User: How does this starting nanobody sit on its target, the ribonuclease VapC from Actinomycetes?

Target: MPGSLIYLDSSVALRTLLDVPERERLRAWIDRTPHVLSSRLLRTEVIRVLRREGRSPAEAAPLLDRVGLLEIGQETFTVAESIERHVRTLGALHLASALLIGEPVTVATHDTAMAEVARHLGLAVIDPVVGDT

Starting design: EVQLVESGGGVVQPGGSLRLSCAASGFTISTFAMSWVRQAPGKGPEWVSAIIARINKTYYADSVKGRFTISRDNSKNTLYLQMNSLRPEDTALYYCAKDLPPINGKWLGISSQGTLVTVSS

Backbone model:
Amino acid sequence: MPGSLIYLDSSVALRTLLDVPERERLRAWIDRTPHVLSSRLLRTEVIRVLRREGRSPAEAAPLLDRVGLLEIGQETFTVAESIERHVRTLGALHLASALLIGEPVTVATHDTAMAEVARHLGLAVIDPVVGDT
Amino acid sequence: EVQLVESGGGVVQPGGSLRLSCAASGFTISTFAMSWVRQAPGKGPEWVSAIIARINKTYYADSVKGRFTISRDNSKNTLYLQMNSLRPEDTALYYCAKDLPPINGKWLGISSQGTLVTVSS
């Protein structure tokens, strides 16, 4: 039976790339996690942060090669627009993408606003930055 | 093995109704998100409707809202699309799908056959 798939947002993903204390632990966690998904938005978010930090976009490759990137379509926008709780637009698109995955999924995020809305929507949530198991 | 088998297509006049069925095997639809996608001749795939079972919510493309209803029967492991007030532009090959949105341009679980709906005067 399919177990939980992990849907990853940029709050966790960026911490595998930036100079933060948890970087190596989060890299190891992703490497041992069998099924990691996110939105195509993740690639754009990560690359824009790397450019802002004066770093090469190529540094995203080890992360992005591990993550299946879901395309954004009309269904994604329709679901995101229906989310009644307040969340930033990119967060709504991430949550819509997670909801549309055909298998049960756990949202991995360090964004407390996104986590609250995800739980309200009935998604399981973990925060790997703080060591949730 | 995961399989999705569509049925219920046919030829109808404008204003008519059809009910499509999608029998699922190899997984239980009651915990999954499921969708209907259609492809008109000479066009790319177009998402039609989704049901997200774990929150019991349904969603529709603007082009079909108020005319189409997605539903499921968990005891038969079957997804349905009730299509009312059909229009010629609804003519397409209809597929059910698991795992939306697509990964790398591919809908996982889409049957290669689908079920054809033709709406013609």

Expert: The structures and every effect on binding described here are computed predictions, not measurements. Numbering runs sequentially along each chain, without an antibody scheme.

The binder's Trp47 and Tyr59 lie along the target helix spanning Gln74 to Val79. Its Ala33, Ile52 and Ile55 gather around target Leu99 and Leu100. From the binder's long third loop, Lys98 forms a salt bridge with target Glu103, while residues 101 to 105 reach target Leu70 and Glu71.

User: What does the swap P101A do?

Expert: Binder Pro101 rests against target Leu70, Glu71 and Leu100. The variant is a poorer predicted binder than the start. Alanine keeps only the Leu70 contact, and the lost packing probably outweighs gains elsewhere, including a salt bridge from binder Lys57 to target Glu84.

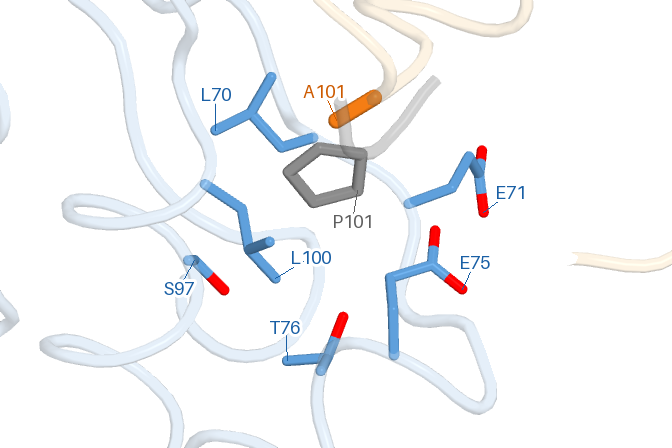
P101A near target Leu70, Glu71 and Leu100, with the old side chain gray, the new one orange and target residues blue. Dashes in these pictures mark polar contacts in a single prediction; the discussion ignores those that don't recur across predictions.

User: What about I52A?

Expert: Binder Ile52 nestles among target Val79, Leu99 and Leu100. With alanine, the modelled interface deteriorates sharply. The binder can no longer be placed reliably, plausibly because a methyl group covers too little of this hydrophobic patch.

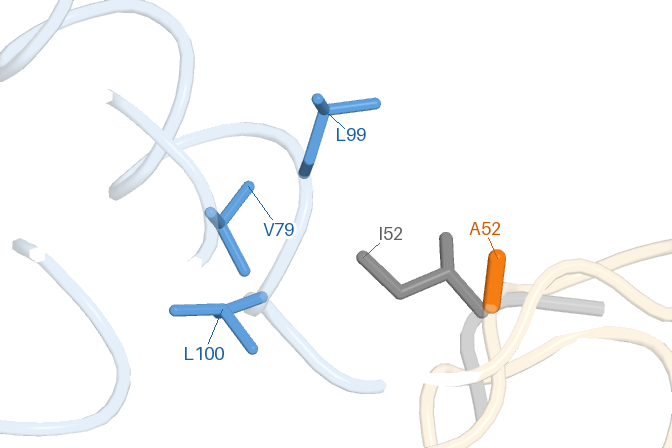
I52A, overlaid on the earlier pose, beside target Val79, Leu99 and Leu100.

User: And Y59E?

Expert: Binder Tyr59 lies against target Thr78 and Val79. This variant is expected to be a much weaker binder. No dependable pose emerges; a charged carboxylate is probably a poor substitute for a ring covering largely nonpolar surface.

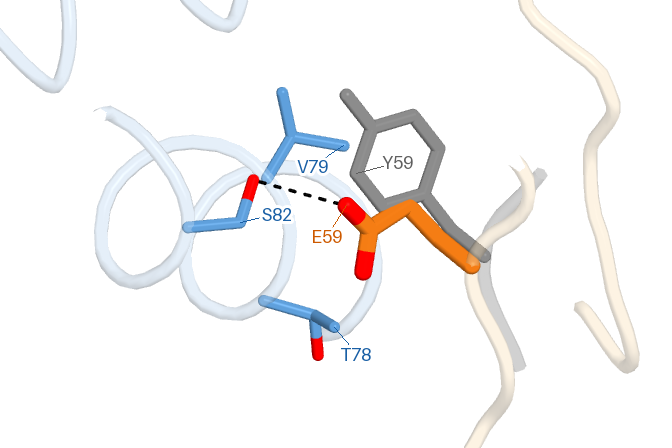
Y59E beside target Thr78, Val79 and Ser82.

User: How does G105S fare?

Expert: Binder Gly105 hydrogen-bonds through its backbone to target Glu71. Predicted binding is essentially unchanged, so the start remains the running best. Serine adds a hydrogen bond to Glu71, but binder Asp99 loses its bond to target Gly102, and the effects may cancel.

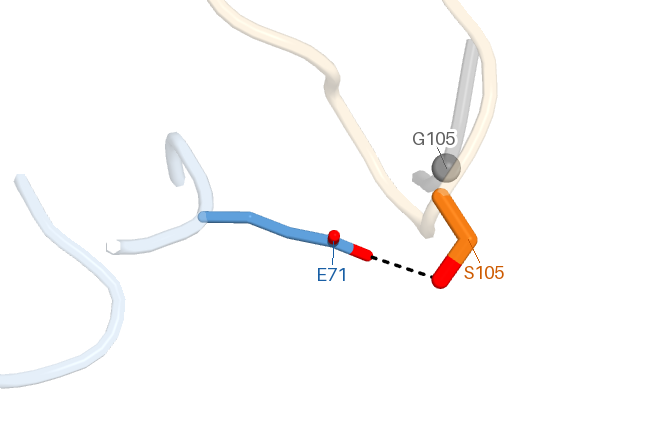
G105S next to target Glu71.

User: What happens with D99T?

Expert: Binder Asp99 hydrogen-bonds to the backbone of target Gly102 and sits near target Glu103, which is also negative. The modelled interface improves, making this the running best. Threonine packs against target Leu100, and removing the repulsion between like charges likely helps too.

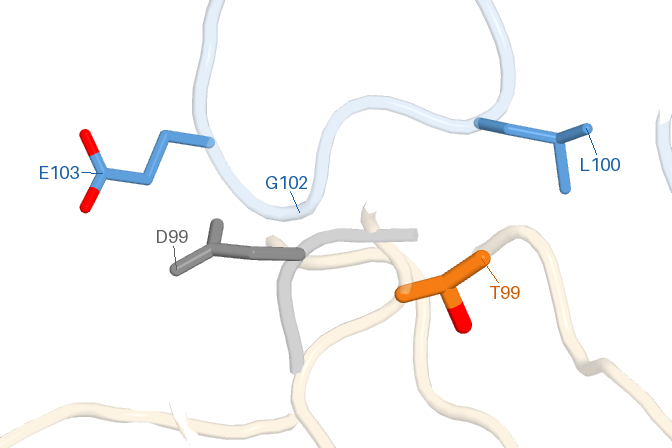
D99T with target Leu100, Gly102 and Glu103.

User: With Thr99 in place, what does F32S do?

Expert: Binder Phe32 leans on the target's Gly102, Glu103 and Pro104. The variant is a far better predicted binder, and the swap is kept. Serine hydrogen-bonds to the Gly102 backbone, and the binder repositions. A small polar group may suit this backbone better than a bulky ring, letting the nanobody settle differently.

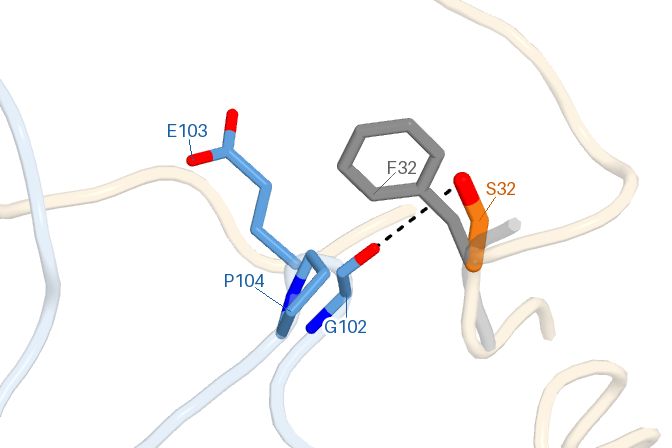
F32S beside target Gly102, Glu103 and Pro104.

User: What about L100R?

Expert: In the new pose, the binder's Leu100 only grazes target Glu103. The arginine variant is expected to be a weaker binder and is dropped. Yet it forms a salt bridge with Glu103, and binder Pro101 gains contact with target Ile101, so the contacts don't explain the result.

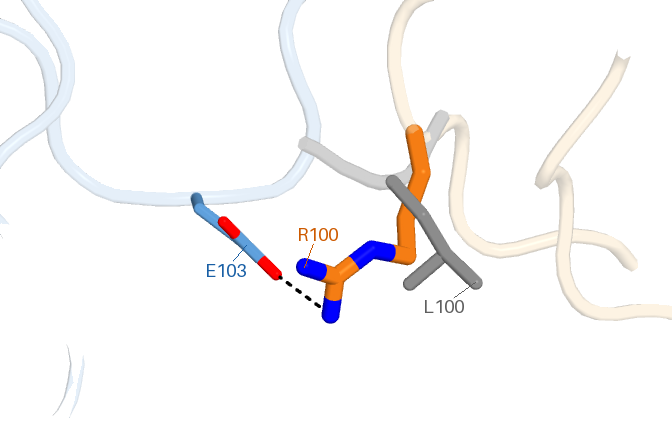
L100R near target Glu103.

User: How does I52R compare with the running best?

Expert: Binder Ile52 still contacts target Val79, Leu99 and Leu100. Arginine makes a far poorer predicted binder. There is no trustworthy pose, probably because a long, charged side chain fits badly among these hydrophobic residues.

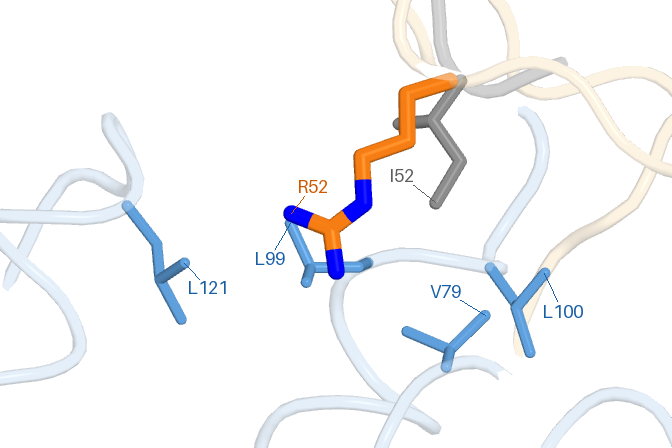
I52R, overlaid on the earlier pose, with target Val79, Leu99, Leu100 and Leu121.

User: And I52M?

Expert: This replaces the same isoleucine on the same patch, and the modelled interface deteriorates severely. Again the binder's placement is uncertain. Since methionine is nonpolar too, the site seems to need isoleucine's compact, branched shape as well as its hydrophobicity.

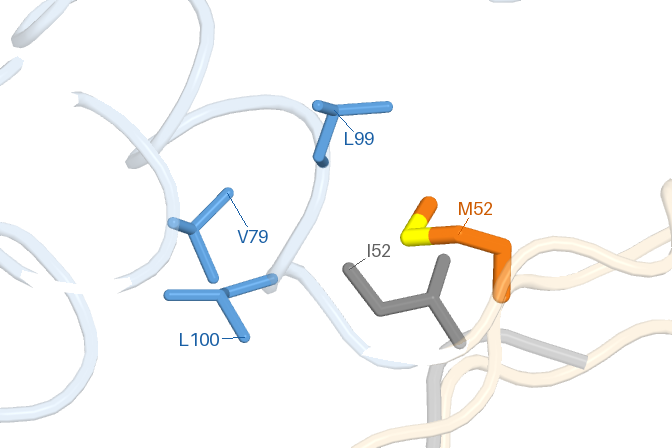
I52M among target Val79, Leu99 and Leu100.

User: What does W107F change?

Expert: Binder Trp107 touches target Leu37 and Leu70. The variant is expected to bind about as well, and the running best keeps tryptophan. Phenylalanine makes no consistent target contact, suggesting that this packing contributes little in the current pose.

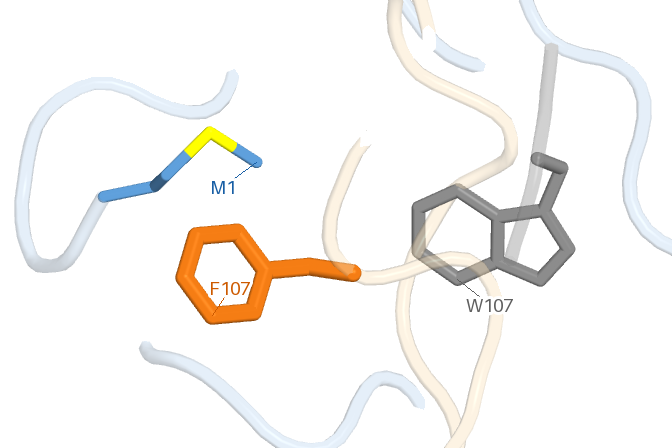
W107F near target Met1, with the earlier binder overlaid on the new pose.

User: What if R54Y, K98N and L100P come together?

Expert: Binder Arg54 brushes target Glu103 and Pro104, and binder Leu100 skims Glu103. Binder Lys98 packs against target Gly102 and forms a salt bridge with Glu103. The combination is a much poorer predicted binder.

In a shifted pose, the new tyrosine covers target Gly102 to Pro104 and bonds to the Glu103 backbone, the proline meets target Ile101, and the asparagine finds no lasting partner. Binder Ala33, Tyr59 and Thr99 also lose contacts. The missing salt bridge may matter, but no single swap can be blamed.

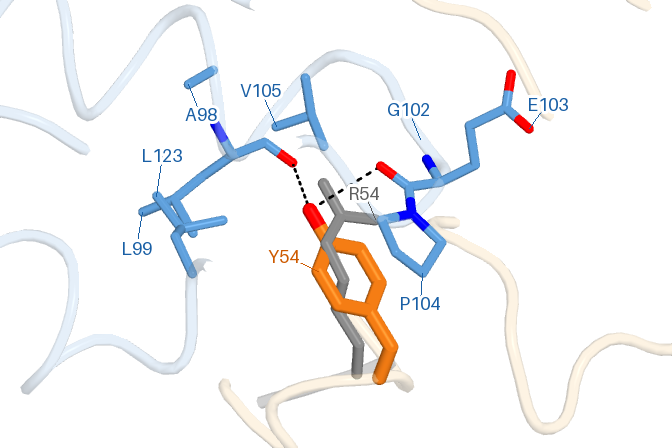
R54Y with target Gly102, Glu103 and Pro104.

User: How about Y59L?

Expert: Binder Tyr59 covers target Thr78 and Val79. With leucine, the design is expected to be a far weaker binder. Leucine touches the same residues, but the binder moves and its Trp47 loses target Thr78, despite new packing elsewhere. The broad ring may help set the binder's angle against this helix.

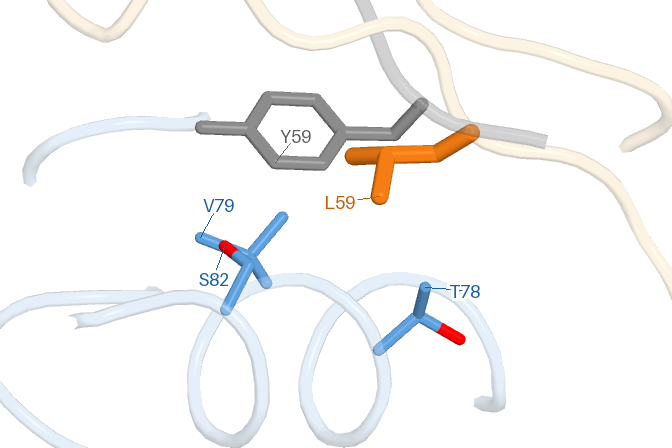
Y59L beside target Thr78, Val79 and Ser82.

User: What does P101V do?

Expert: Binder Pro101 now rests on target Leu5 and Glu103. The variant is a better predicted binder and becomes the running best. Valine has no persistent target contact, but the pose changes. Binder Thr99 now bonds to the backbone of target Leu100 instead of Gly102, binder Leu100 meets target Ile101, and binder Pro102 meets target Pro2. The benefit is probably indirect, through loop shape. Alanine here faced a different pose, so the two swaps aren't directly comparable.

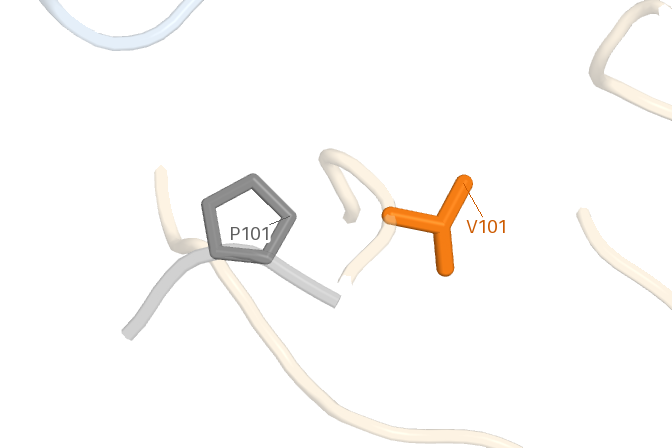
P101V, with the earlier binder overlaid on the new pose and no target residue close enough to draw.

User: And R54K, I55V and G105D together?

Expert: Binder Arg54 lightly touches target Glu103 and Pro104, binder Ile55 sits on target Leu99, and binder Gly105 just reaches target Pro2 and His35. The modelled interface improves, and all three swaps join the running best.

The lysine packs against target Gly122 and Leu123, hydrogen-bonding to the Gly122 backbone. The valine contacts target Leu99 and Leu121, while the aspartate stays peripheral. Binder Lys98 also gains a bond to the backbone of target Gly102. A closer fit around target Gly122 is a plausible reason, though the swaps' contributions can't be separated.

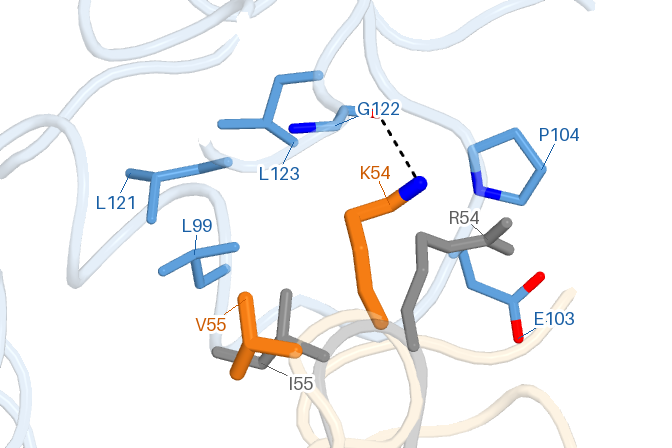
R54K and I55V with target Leu99, Leu121, Gly122 and Leu123.

User: How does Y59L fare in this background?

Expert: Binder Tyr59 still lies on target Thr78 and Val79. Leucine again gives a far poorer predicted binder. This time there is no reliable pose, reinforcing the inference that the ring helps seat the nanobody.

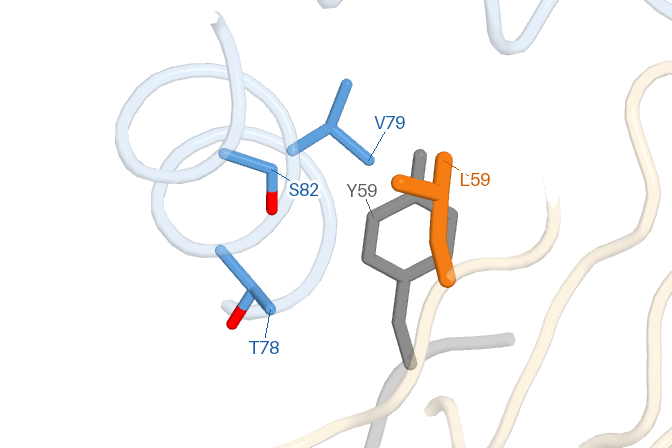
Y59L with target Thr78, Val79 and Ser82.

User: What about K54M, N104I and K106I?

Expert: Binder Lys54 engages target Gly122 and Leu123, while binder Asn104 and Lys106 hardly reach the target's N-terminus. The modelled interface deteriorates greatly. Methionine packs against target Leu99 and Leu121 to Leu123 but lacks the hydrogen bond. Binder Ile104 meets target Leu37, and binder Ile106 has no stable contact. The pose moves, costing binder Ala33 and Lys98 contacts, so the added hydrophobic groups may together favor a less suitable seating.

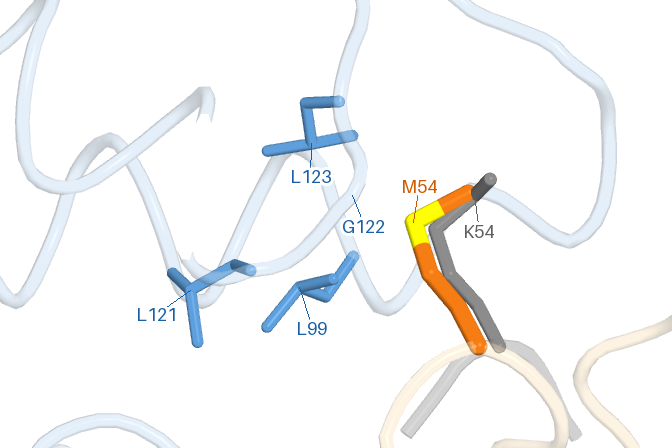
K54M beside target Leu99, Leu121, Gly122 and Leu123.

User: And K98I, L100F and D105N?

Expert: Binder Lys98 bonds to the backbone of target Ile101 and Gly102 and pairs with Glu103. Binder Leu100 rests on target Ile101, and binder Asp105 grazes target Met1, Pro2 and His35. This variant is expected to be a much weaker binder.

The isoleucine touches target Gly102, the phenylalanine lies against target Glu103, and the asparagine hydrogen-bonds to target His35. The binder shifts, and its Lys54 leaves target Gly122. Giving Glu103 a nonpolar neighbor in place of a positive partner is a likely cost, although no swap is isolated.

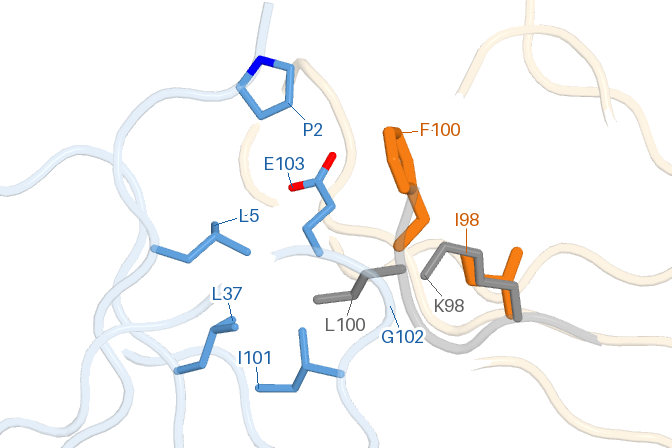
L100F and K98I with target Ile101, Gly102 and Glu103.

User: Which design comes out best overall, and what does this target want?

Expert: The best carries F32S, R54K, I55V, D99T, P101V and G105D. It is a far better predicted binder than the start, with a confidently modelled interface.

Final design: EVQLVESGGGVVQPGGSLRLSCAASGFTISTSAMSWVRQAPGKGPEWVSAIIAKVNKTYYADSVKGRFTISRDNSKNTLYLQMNSLRPEDTALYYCAKTLVPINDKWLGISSQGTLVTVSS

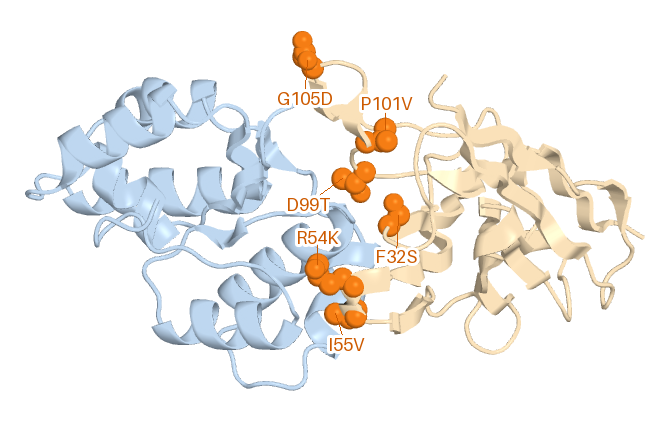
The final complex, with the target pale blue, the binder pale orange and side chains that differ from the start as orange spheres.

The predictions favor a closely fitted hydrophobic center: branched binder Ile52 on target Val79, Leu99 and Leu100, flanked by the binder's small Ala33 and Val55, with its aromatic Trp47 and Tyr59 along the helix around target Thr78.

Around that center, they favor a small polar side chain at binder position 32 and neutral threonine at 99. Binder Lys98 pairs with target Glu103 and binder Lys54 reaches the backbone of target Gly122, though support for both comes from combined swaps. Valine at binder position 101 appears to help through loop shape.

They disfavor shrinking, charging or reshaping binder Ile52, replacing the ring at 59 with leucine or glutamate, and keeping a bulky ring at 32 or an acid at 99. As L100R shows, an added salt bridge alone doesn't ensure better predicted binding.